# Substitutions in an antibody Fv against a GNAT family N-acetyltransferase

The target was a GNAT family N-acetyltransferase.

Target sequence: MSEIKPVSLLERRRFALEDDGMIIGAAHFRDFEGATGIERIFFHTTVDEEYGGQGLASTMVKFALENTIASGAKIVAVCPYVKNYVAKHREYDQHLVQPTKAHLDILPRD

Starting Fv, with each chain numbered sequentially: VH: EVQLVESGGGLVQPGGSLRLSCAASGFKKKVKVMTWVRQAPGKGLEWVSVIRGRSHTNYADSVKGRFTISRHNSKNTLFLQMNSLRAEDTAVYYCARDDQFDDYIVWGQGTTVTVSS VL: DIQMTQSPSSLSASVGDRVTITCRASQSIYDELNWYQQKPGKAPKLLIFAADKLLTGAPSRFSGSGSGTDFTLTISSLQPEDFATYYCQQEAELRPYTFGQGTKLEIK

Co-folded model of the target and the binder:
Amino acid sequence: MSEIKPVSLLERRRFALEDDGMIIGAAHFRDFEGATGIERIFFHTTVDEEYGGQGLASTMVKFALENTIASGAKIVAVCPYVKNYVAKHREYDQHLVQPTKAHLDILPRD
Amino acid sequence: EVQLVESGGGLVQPGGSLRLSCAASGFKKKVKVMTWVRQAPGKGLEWVSVIRGRSHTNYADSVKGRFTISRHNSKNTLFLQMNSLRAEDTAVYYCARDDQFDDYIVWGQGTTVTVSS
Amino acid sequence: DIQMTQSPSSLSASVGDRVTITCRASQSIYDELNWYQQKPGKAPKLLIFAADKLLTGAPSRFSGSGSGTDFTLTISSLQPEDFATYYCQQEAELRPYTFGQGTKLEIK
């Protein structure tokens, strides 16, 4: 189990957790072109129930937010997991943009 | 440079068996996800089976229990063992790489399986 | 399992026409949808992945749109080489990859 790792699937608009070729979790995003640059909207986060309880969601979200910042984009937290994560991890505050109707309008429908 | 080449198709009687192979070459990384898709004459595409990583496999209901997908553990070679073949298994069989990690989906050119008396 | 329904099953159009093909998923697949072109006697070719991402090298007259359950492939100005069958395919369920039944595009 120690070979689970976060990976970037940017062409597919998500960050993921991989276990030997299996995708076992994902943080989905959409990029919005804001006035000052790209604003990355995290709207859906999943981890397979069989892998729960291992801190994997926080590992994946940390990876996702750090990659987002490194690319020069801002963070828009829409999904409950990412909202809670950034509320507890205040080091991201300067990179946050609050969700707007324009952000929500480009997200895929359930 | 990236290629998938299927082989092992042919004519076989109902109830017979065939083993298809797919050789993958030209990929920069170990191929983690390999898939079989088939197309009956004049029909659409039908997913058959997938293998993810070393041994995570799944099958279409129409072939479950009769077909077995496998791969050489250290090589990018994919196999489909087809047993108890039926006329409705007649199709061109494609292998495809579906690696959501880095690369596009790549398809082979197909190998033809004909099941008839 | 997720069912994919394409519409129409076939159509005839003239060179230069704008053509629209639709695909509906039985449940949300977000943006995990591919479009393929298949010419007679050939393997399918990927045109569009992630609902709207045109594969490098594919003609710019092809575009994809949609999310959730409803998706569209558009050919902005039909060319003679676009005579083919087009398939949508979902990647949301890791086990069963399902295809739409195909749309055969014939040139008048």

All structures and binding effects described here were predicted by computation, and none was measured in a laboratory.

## Trial 1: heavy-chain N58K and D103E, light-chain L94F

In a word, the prediction for heavy-chain N58K and D103E together with light-chain L94F was "better". In CDR-L3, L94 had only grazed target I23, whereas F94 lay across target I23, I24, G25, T46, V47 and D48. Heavy-chain K58 came just within reach of target D48 and E50, and position 103 made no lasting contact with either side chain.

An aromatic ring covering a largely nonpolar patch was the most plausible source of the gain, although no substitution was tested alone. All three entered the parent sequence, the best design so far.

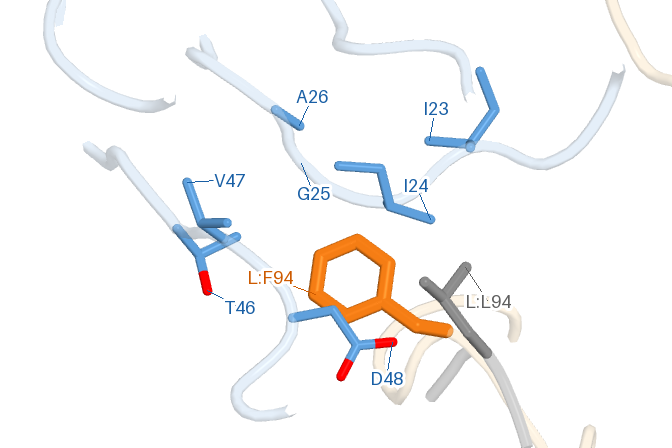
Light-chain L94F by target I23–A26 and T46–D48, with the old binder overlaid on the new pose, the old side chain gray, the new one orange and target residues blue. These views use one predicted model apiece and draw its polar contacts as dashes; the text goes by what most predictions agree on, which may be fewer bonds.

## Trial 2: light-chain E32A

Should light-chain E32A be adopted, the models said, the target would be held about equally tightly. In CDR-L1, E32 had rested against target R14 and H28 and formed a salt bridge with R14. Alanine only brushed R14. Light-chain D31 also paired with that arginine, which may have cushioned the loss. The parent sequence kept E32.

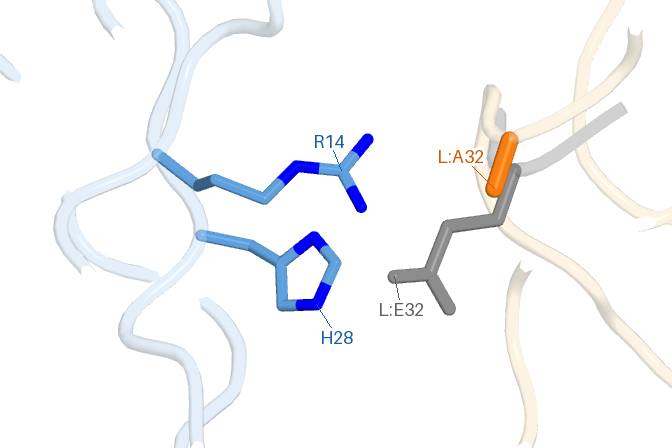
Light-chain E32A with target R14 and H28.

## Trial 3: light-chain D52E

When light-chain D52E was introduced, the predicted complex was weaker. Both acids formed a salt bridge from CDR-L2 to target R13, but the hydrogen bond from the light-chain A50 backbone to R13 disappeared. The extra methylene of glutamate may have nudged the arginine out of position, so matching the charge was apparently not enough. D52 stayed.

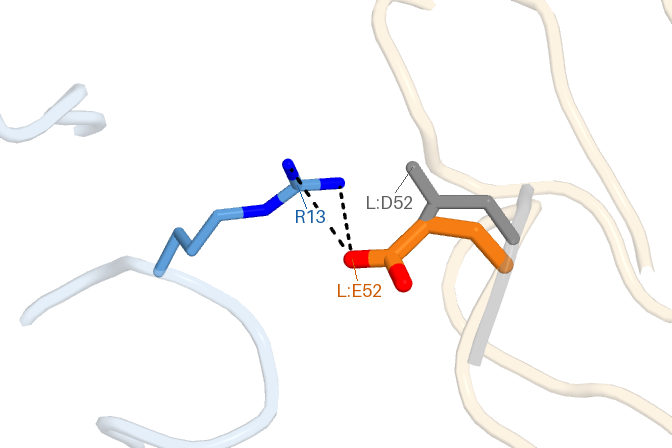
Light-chain D52E with target R13.

## Trial 4: heavy-chain R52Y

Heavy-chain R52Y increased the predicted affinity relative to the parent sequence. In CDR-H2, arginine had lain against target D19, D20 and M22, with a salt bridge to D19 and a hydrogen bond to target Y51. Tyrosine kept only the M22 contact and the bond to Y51.

A simple tally of contacts would not have anticipated this gain. Perhaps a rigid ring suited the methionine better than a flexible, charged side chain that was costly to strip of water. Y52 joined the parent sequence.

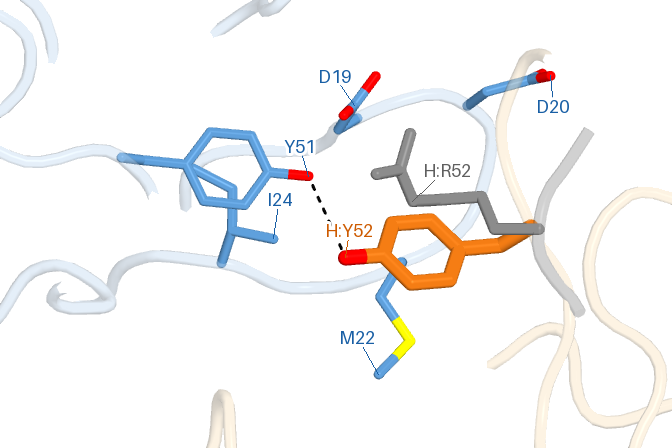
Heavy-chain R52Y with target D19, D20, M22, I24 and Y51.

## Trial 5: heavy-chain R54L

The short version for heavy-chain R54L: likely no change in predicted binding. Arginine had skimmed target M1, and leucine just reached target D20, so this CDR-H2 position seemed peripheral. Nearby contacts shuffled, and heavy-chain Y52 lost its hydrogen bond to target Y51 at no evident net cost. R54 was retained.

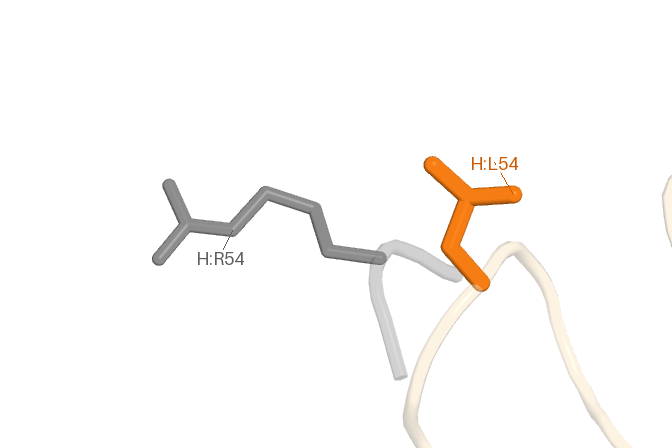
Heavy-chain R54L, with the old binder overlaid on the new pose and no target residue near enough to draw.

## Trial 6: heavy-chain Q100L

With heavy-chain Q100L introduced, the computed affinity fell. This CDR-H3 glutamine had touched target I23 and hydrogen-bonded through its backbone to target R12. Leucine leaned on both residues but lost the bond. Heavy-chain K32 gained a salt bridge to target D20, while heavy-chain Y52 let go of target Y51. A polar side chain may simply have been a better neighbor for the charged R12, and Q100 stayed.

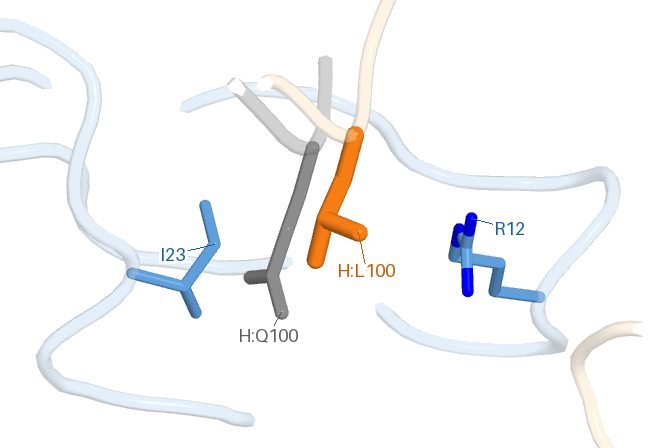
Heavy-chain Q100L with target R12 and I23.

## Trial 7: heavy-chain R54Y, light-chain F49R and E93Q

Summed up briefly, heavy-chain R54Y with light-chain F49R and E93Q was predicted to be far worse. Light-chain F49, a framework residue, had sat against target E11 and R12. Arginine gave up those contacts and brought a positive charge close to R12. Heavy-chain Y54 made no stable contact, and neither did light-chain position 93 before or after.

Repulsion was a reasonable suspect, but this trial could not divide the blame. None of the three was kept.

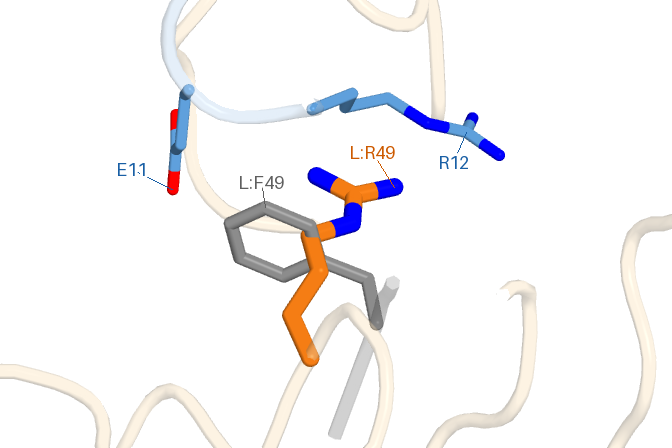
Light-chain F49R with target E11 and R12.

## Trial 8: light-chain F49R

Adopting light-chain F49R alone was predicted to loosen the hold on the target. R49 touched target R12 this time, but still set like charges side by side and lacked phenylalanine's contact with target E11. Other contacts shifted in both directions.

The result supported a preference for an uncharged ring here. The drop was smaller than in trial 7, suggesting that one or both of the other substitutions had added to that loss. F49 remained.

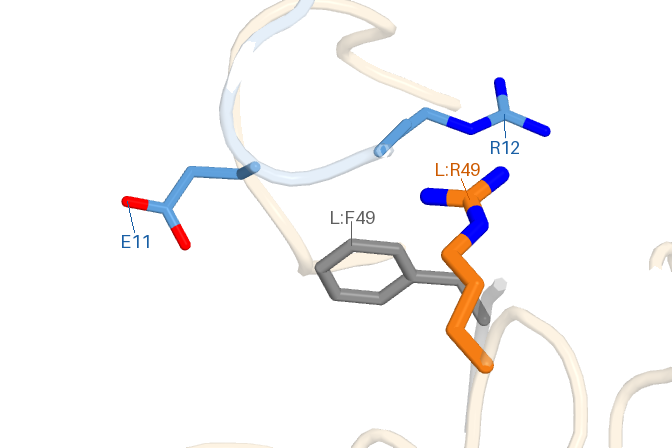
Light-chain F49R on its own, with target E11 and R12.

## Trial 9: light-chain F94W

With light-chain F94W in place, the modelled complex was weaker. Tryptophan covered target I24, G25, T46, V47 and D48, as phenylalanine had, but no longer reached target I23. The larger indole probably fitted this patch less well. The parent sequence kept F94.

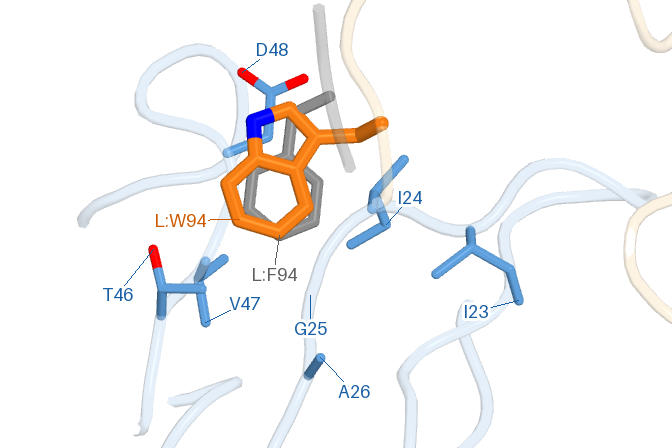
Light-chain F94W with target I23–A26 and T46–D48.

## Trial 10: light-chain R95H

Light-chain R95H raised the predicted affinity above that of the parent sequence. Neither side chain at this CDR-L3 position made a persistent target contact, so any explanation was indirect. On the heavy chain, G53 gained a backbone-to-backbone hydrogen bond with target D20, and H56 settled against target M22. Meanwhile K32 moved from target D20 toward the like-charged target K5, V33 left M22, and Y52 lost its bond to target Y51.

Removing a positive charge may have helped against an arginine-rich surface, or the loops may have seated differently. H95 was carried forward.

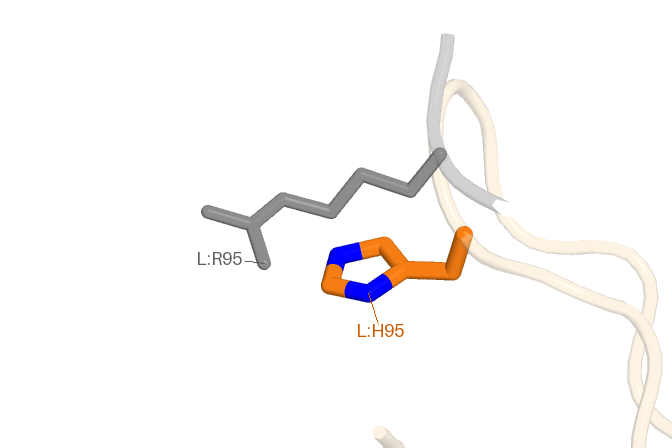
Light-chain R95H, with no target residue near enough to draw.

## Trial 11: heavy-chain G53N and Q100W, light-chain D31T

The short version for heavy-chain G53N and Q100W with light-chain D31T: likely much worse predicted binding. Light-chain D31 had formed salt bridges with target R13, R14 and R30, and threonine exchanged them all for a contact with target P108. Heavy-chain N53 kept the backbone bond to target D20, and W100 touched target R12 as glutamine had.

Taking an acid out of an arginine cluster looked the likeliest cause, though it was not isolated. The parent sequence was unchanged.

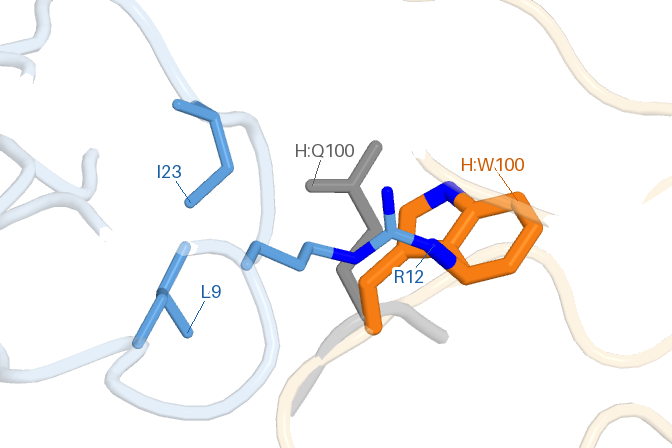
Heavy-chain Q100W with target L9, R12 and I23.

## Trial 12: heavy-chain K32L

With heavy-chain K32L, the predicted affinity fell sharply. This CDR-H1 lysine had formed a salt bridge with target E18 and rested on target G21, while leucine made no lasting contact. Light-chain S28 also lost a hydrogen bond to the target R109 backbone. Lysine's reach and charge apparently outweighed any repulsion from nearby target K5, and K32 stayed.

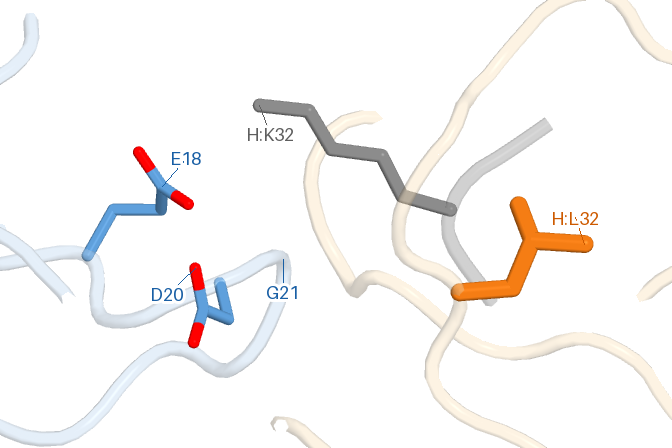
Heavy-chain K32L with target E18, D20 and G21.

## Trial 13: light-chain A92Y

In two words, the prediction for light-chain A92Y was "far worse". Alanine had made no regular target contact, and tyrosine only grazed target H44. Next door in CDR-L3, E93, which by now engaged the target, lost its salt bridge to target R14 and its contact with target A26. Heavy-chain Q100 also left target R12. The bulky ring probably displaced its neighbors while offering little in return. A92 was retained.

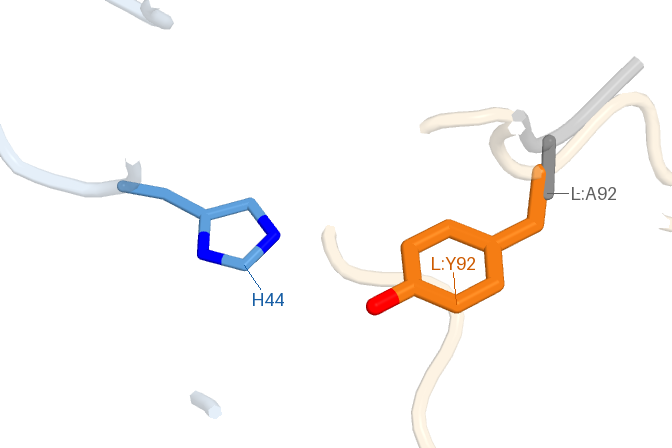
Light-chain A92Y with target H44.

## Trial 14: light-chain E32A

Should light-chain E32A be adopted in this later parent sequence, the prediction ran, the target would be held more weakly. As in trial 2, alanine gave up the salt bridge to target R14 and the contact with target H28. This time heavy-chain G53 also lost its bond to target D20, and contacts around target M22 rearranged.

The parent sequence had since acquired heavy-chain R52Y and light-chain R95H, so the value of this glutamate may have depended on its background. E32 stayed.

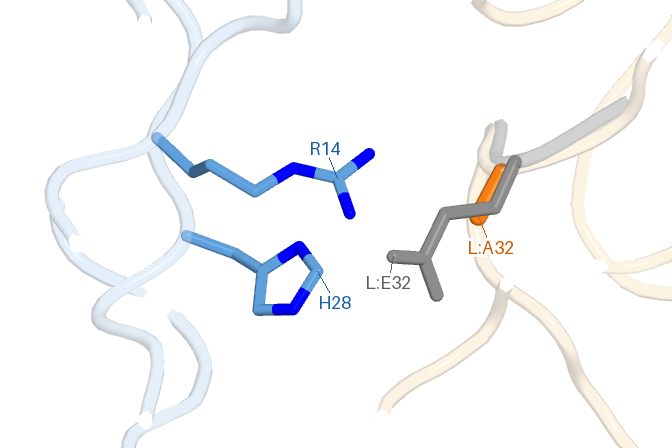
Light-chain E32A in the later parent sequence, with target R14 and H28.

## Trial 15: heavy-chain R54Y, light-chain Y30W and N34K

When heavy-chain R54Y was introduced with light-chain Y30W and N34K, the predicted complex was much weaker. In CDR-L1, W30 kept tyrosine's contacts with target F43, H44 and P108, reached target R109 and D110, and hydrogen-bonded to H44. Heavy-chain Y54 added a bond from its backbone to target D20. However, light-chain K34 put a positive charge beside target R12, which asparagine had merely brushed, and light-chain S28 lost its bond to R109.

Repulsion may have outweighed the new contacts, although the individual effects were unresolved. None of the three was adopted.

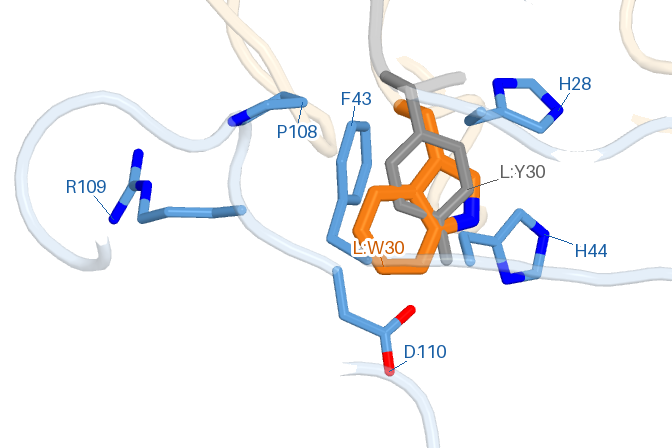
Light-chain Y30W with target H28, F43, H44, P108, R109 and D110.

## The final design

The best design was the one from trial 10, with heavy-chain R52Y, N58K and D103E and light-chain L94F and R95H. It was predicted to bind far better than the starting Fv, with a confidently modelled interface.

Final sequence: VH: EVQLVESGGGLVQPGGSLRLSCAASGFKKKVKVMTWVRQAPGKGLEWVSVIYGRSHTKYADSVKGRFTISRHNSKNTLFLQMNSLRAEDTAVYYCARDDQFDEYIVWGQGTTVTVSS VL: DIQMTQSPSSLSASVGDRVTITCRASQSIYDELNWYQQKPGKAPKLLIFAADKLLTGAPSRFSGSGSGTDFTLTISSLQPEDFATYYCQQEAEFHPYTFGQGTKLEIK

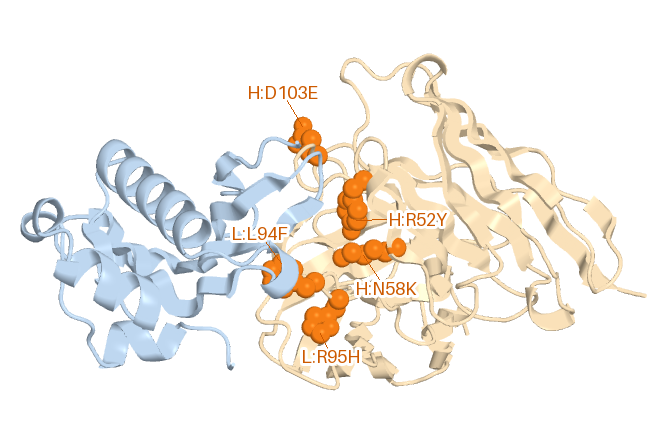
The final complex, with the target pale blue, the binder pale orange and side chains that differ from the start shown as orange spheres.

## What this target wanted from a binder

The predictions favored acids facing target R12, R13, R14 and R30, supplied by light-chain D31, E32, D52, E91 and E93, with the shorter aspartate preferred at 52. Across the interface, they favored a lysine at heavy-chain 32 to pair with target E18.

Aromatic rings carried much of the rest. Light-chain F94 covered target I24, G25 and T46–D48, light-chain F49 met target E11 and R12, and heavy-chain Y52 met target M22. Heavy-chain F101 lay over target V7, L9 and I23, and light-chain Y30 over target F43, H44 and P108, though neither was varied alone. Glutamine was preferred to leucine at heavy-chain 100, and histidine to arginine at light-chain 95.

The predictions argued against positive charge near target R12, as at light-chain 49 and possibly 34, and against extra bulk at light-chain 92 or a ring larger than phenylalanine at light-chain 94.